Editing an antibody Fv against a toxin-antitoxin translational repressor

The target is the cytotoxic translational repressor of a toxin-antitoxin stability system from the Terrabacteria group: MTDRDPEPGSYRPFVAARAPGGRPANKPTYRVLVHRQYLDTWNELVDRVGITSAQQFWEHVATTPGKPPGVGSSTLLRGKHHGPKWPGYSRTIHYEISGAGRIDYQYCNDTKEGERGDAHPVVKILTIDLGSH

The starting VH and VL, each numbered sequentially: VH: DVQLQESGPSLVKPSQTLSLTCSVTGDSITSSLWSWIRKFPGNRLEYMGYVNYSGDTRYNPSLKSRISITRDTSKNQYYLDLNSVTTEDTATYYCANLIRGYWGQGTLVTVSA VL: DIVLTQSPATLSVTPGNSVSLSCRASQSVNKELHWYQQKSHESPRLLIKYATTLQSGIPSRFSGSGSGTDFTLSINSVETEDFGMYFCQQSLESPKTFGGGTKLEIK

Every structure and binding outcome here is a computed prediction, not a measurement.

1. Problem: VH Y50 hydrogen-bonds to target D40 and N43, while VH R58 rests on L39 and salt-bridges D40. Are Y to N at position 50 and R to I at position 58 together positive, negative or null for affinity? Solution: Strongly negative, the prediction says. VH N50 only grazes target D40, VH I58 offers packing without charge, and the binder shifts. Losing the polar grip on D40 probably hurts, though neither edit is isolated.

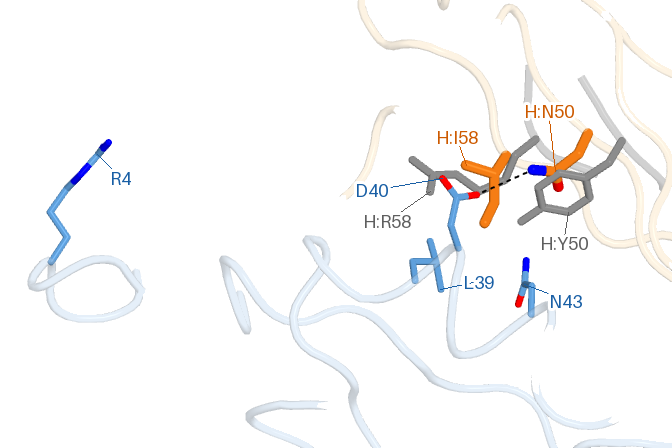
VH Y to N at position 50 and R to I at position 58, with old side chains gray, new ones orange, and target L39, D40 and N43 blue. These views use one predicted model apiece and draw its polar contacts as dashes; the discussion ignores those that don't recur across predictions.

2. Problem: Compared with the starting design, does Y to W at VH position 50, the partner of target D40 and N43, improve binding? Solution: No, predicted binding declines. Tryptophan still hydrogen-bonds to D40 but no longer to N43. Its larger ring seems to displace the binder, costing VH N52 and Y53 hydrogen bonds to the target backbone.

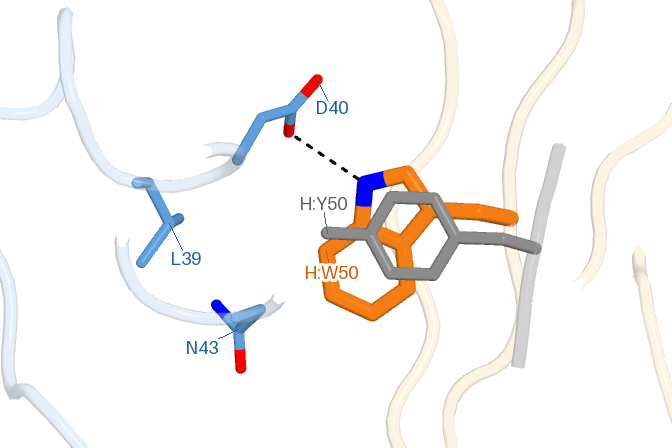
VH Y to W at position 50, beside target L39, D40 and N43.

3. Problem: VH I99 lies against target E44, D47 and R48, and VL E93 has no lasting contact. How would the binder fare with I to V at VH position 99 and E to F at VL position 93? Solution: Better, as modelled, making this the best design so far. Valine keeps D47 and R48, and phenylalanine settles against target Q37. That added packing may outweigh VH R100's lost salt bridge to D47, but either edit could be responsible.

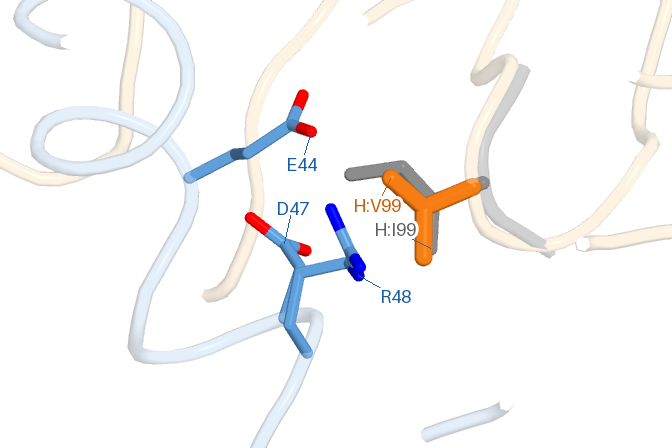
VH I to V at position 99, beside target E44, D47 and R48.

4. Problem: VH V99 touches target D47 and R48, and VL E32 salt-bridges R48. Do V to T at VH position 99 and E to N at VL position 32 hold the target more firmly? Solution: No, less firmly in the prediction, so both are dropped. Threonine retains only D47, while asparagine hydrogen-bonds to target D129 and the G131 backbone. Both let go of R48, a plausible cause.

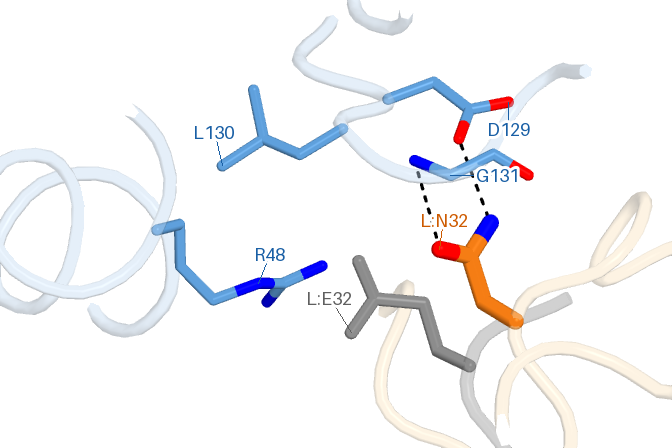
VL E to N at position 32, with target R48, D129 and G131.

5. Problem: VL S91 just brushes target T41. Is it true that S to R at position 91 leaves binding unaffected? Solution: Yes, predicted binding is essentially unchanged, and serine stays. Arginine salt-bridges target E44, but VL K96 loses its own bridge there, and the new charge sits near target R48. Gains and costs apparently cancel.

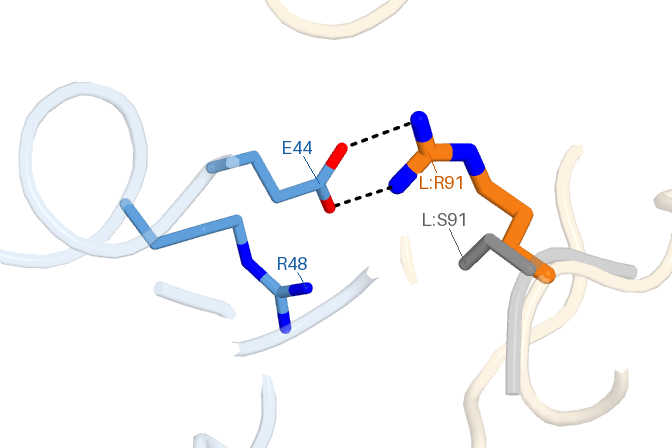
VL S to R at position 91, with target E44 and R48.

6. Problem: VH L33 contacts target N43 and E44 and makes a backbone hydrogen bond to D47, while VL S94 hydrogen-bonds to D40. Do L to F at VH position 33 and S to K at VL position 94 favor binding or disfavor it? Solution: They are predicted to disfavor it heavily and are discarded. No reliable binding arrangement emerges, so crowding by the larger side chains is only a guess.

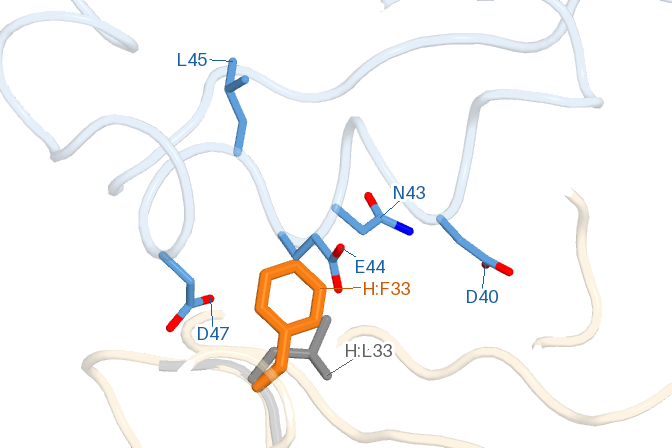
VH L to F at position 33, laid onto the earlier design's pose, near target N43, E44 and D47.

7. Problem: VH D56 lies against target R18 and salt-bridges it. Is D to Q at position 56 positive, negative or null for affinity? Solution: Null, by the prediction, and aspartate stays. Glutamine keeps the packing without the charge, suggesting this salt bridge adds little.

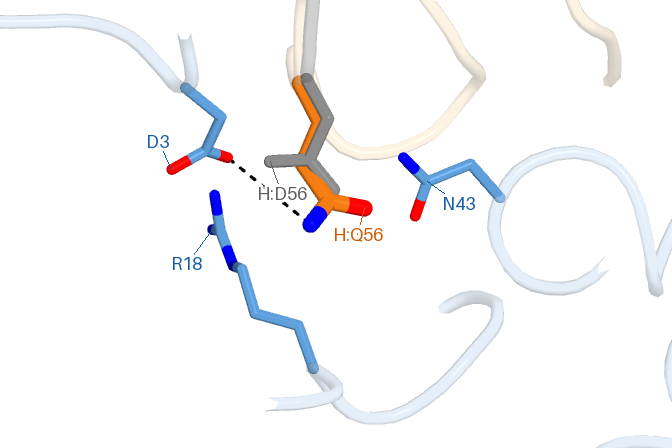
VH D to Q at position 56, with target R18 and N43.

8. Problem: VL E32 pairs with target R48. Does E to Y at position 32 improve on the best design so far? Solution: No, computed binding declines, so glutamate remains. Tyrosine instead hydrogen-bonds to the backbone of target I128, and VL K31 gains a salt bridge to D129. These seem a poor exchange for the R48 pairing.

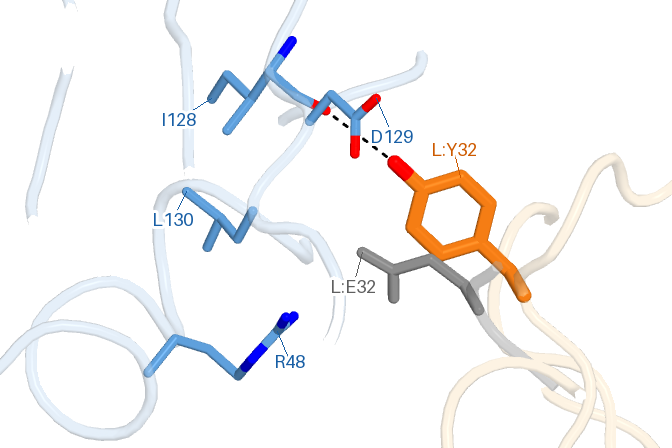
VL E to Y at position 32, with target R48, I128 and D129.

9. Problem: VL L92 only skims target Q37, Y38, T41 and I128. Were the binder to carry L to F at position 92, how would it fare? Solution: Better in the prediction, and the edit is kept. The ring lies against Q37 and Y38, and its backbone hydrogen-bonds to Q37. This closer fit probably outweighs the salt bridges lost by VL E32 and K96, which look dispensable in this setting.

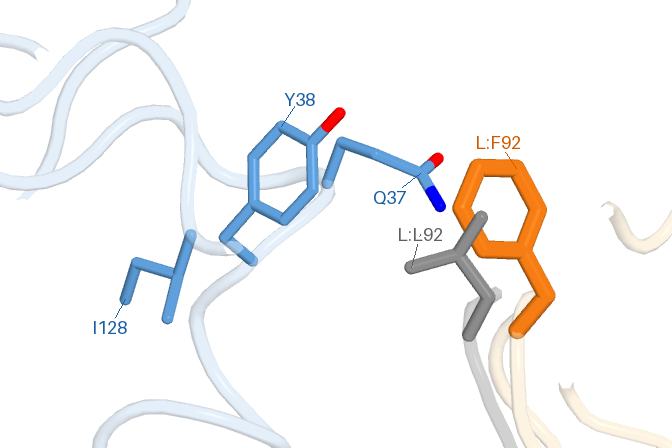
VL L to F at position 92, with target Q37, Y38 and I128.

10. Problem: VH takes S to Y at position 54 and D to E at position 56, and VL takes T to S at position 52 and F to Q at position 93. Both old VH residues engage target R18, VL F93 touches Q37, and VL T52 has no stable partner. Is the target bound more firmly? Solution: No, far less firmly as modelled, and none is kept. Both VH replacements still meet R18, but neither VL replacement holds a contact. Lost Q37 packing and lost hydrogen bonds from VH N52 and Y53 may share the blame.

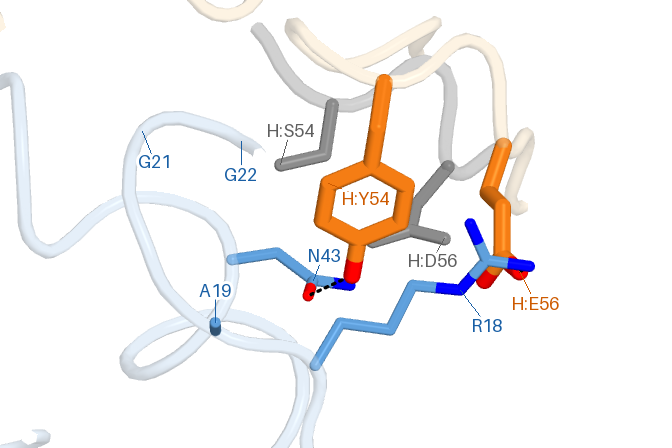
VH S to Y at position 54 and D to E at position 56, near target R18, A19 and G22.

11. Problem: VL S94 now only grazes target D40. Is it true that S to Y at position 94 leaves binding unaffected? Solution: No, predicted binding drops sharply, so serine stays. Tyrosine presses against D40. Covering a carboxylate with a ring may be costly, but the contacts alone do not explain so large a loss.

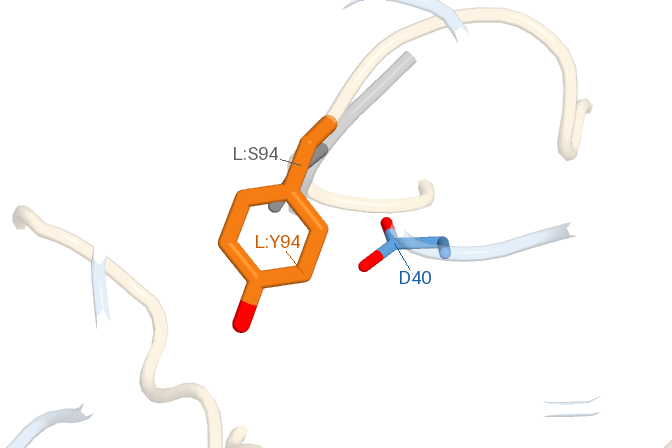
VL S to Y at position 94, beside target D40.

12. Problem: VH Y50 still hydrogen-bonds to target D40 and N43, and VL T52 remains unengaged. Do Y to H at VH position 50 and T to S at VL position 52 favor binding or disfavor it? Solution: They strongly disfavor it in the prediction and are dropped. Histidine merely brushes target E44, the binder shifts, and VH S32 and L33 lose hydrogen bonds to D47. With VL S52 making no stable contact, histidine's shorter reach is the likelier cause.

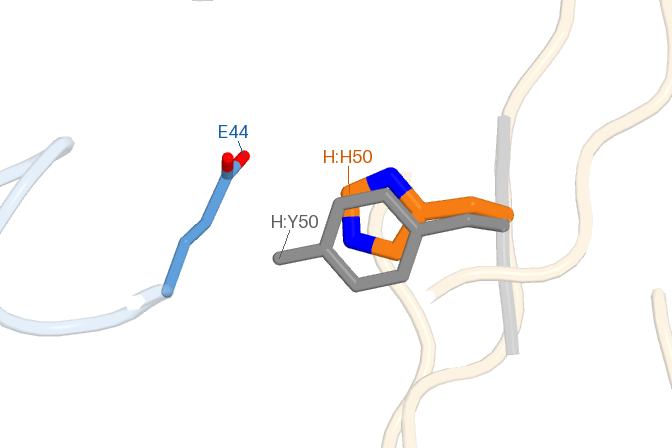
VH Y to H at position 50, near target E44, with the old binder laid onto the new pose.

13. Problem: VH takes S to F at position 31, L to V at position 33, N to L at position 52 and S to Y at position 54. In order, the old residues skim target V46 and D47, contact N43, E44 and D47, hydrogen-bond to the N43 backbone, and make a backbone hydrogen bond to R18. Is the set positive, negative or null for affinity? Solution: Positive, as computed, and all are carried forward. VH F31 reaches target G21 and I51, VH V33 keeps E44 and D47, and VH L52 rests on N43. VH Y54 lies against R18 and G22 and hydrogen-bonds to the A19 and G22 backbones. Fuller coverage of this target loop probably helps, though the same tyrosine appears in variant 10 and cannot take sole credit.

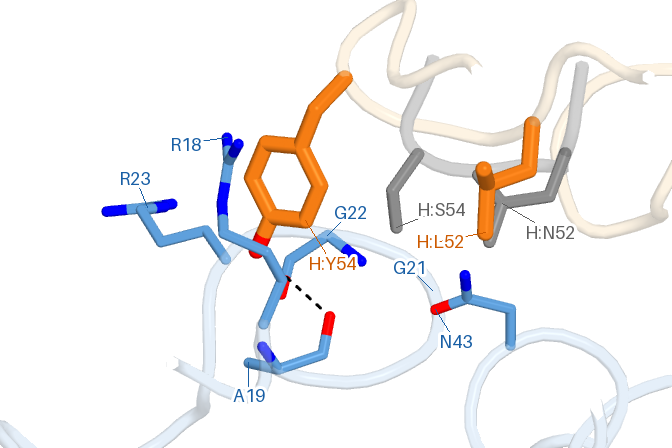
VH S to Y at position 54 and N to L at position 52, with target R18, A19, G22 and N43.

14. Problem: VH takes Y to R at position 54, R to V at position 58 and V to I at position 99, and VL takes F to L at position 92. The old residues respectively engage the target's R18 loop, its L39 and D40, its E44, D47 and R48, and its Q37. Does binding improve over the best design so far? Solution: No, predicted binding declines steeply, and none is kept. VH R54 sits near the like charges of target R18 and R23, VH V58 loses D40, and VL L92 trades Q37 for Y38. Any of these could hurt, while VH I99 keeps valine's contacts.

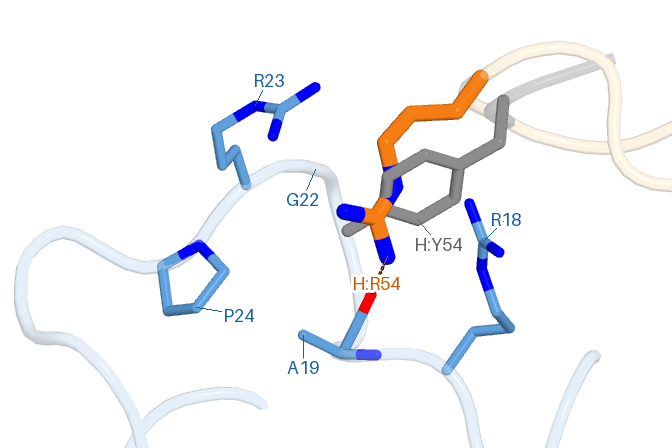
VH Y to R at position 54, with target R18, A19, G22 and R23.

The overall best is variant 13, which includes the edits of variants 3 and 9 and is predicted to bind far better than the start: VH: DVQLQESGPSLVKPSQTLSLTCSVTGDSITFSVWSWIRKFPGNRLEYMGYVLYYGDTRYNPSLKSRISITRDTSKNQYYLDLNSVTTEDTATYYCANLVRGYWGQGTLVTVSA VL: DIVLTQSPATLSVTPGNSVSLSCRASQSVNKELHWYQQKSHESPRLLIKYATTLQSGIPSRFSGSGSGTDFTLSINSVETEDFGMYFCQQSFFSPKTFGGGTKLEIK

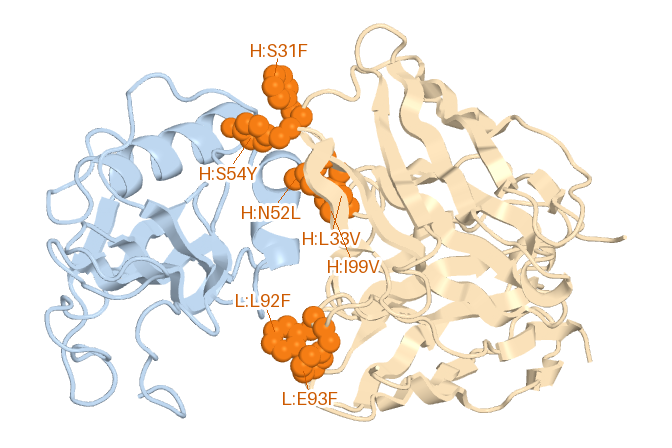
The final complex, with the target pale blue, the binder pale orange, and side chains that differ from the start as orange spheres.

The predictions favor a polar grip on the target's acidic helix. Tyrosine at VH 50 hydrogen-bonds to D40 and N43, and VH S32 to D47, while VH R58, VH R100 and VL K96 supply positive charge for D40, E44 and D47. Aliphatic side chains at VH 33, 52 and 99 fit along that helix, and VL Y50 holds target R48.

Around this core, they favor aromatic rings: VL 92 and 93 against target Q37, and VH 31, 53 and 54 along the loop from R18 to G22, though only VL 92's gain is isolated. Charge at VH 56 looks optional. They disfavor replacing VH Y50 or VL E32 and adding bulk at VL 94. Less certainly, because these edits come in groups, they also disfavor losing VH R58 or placing positive charge at VH 54.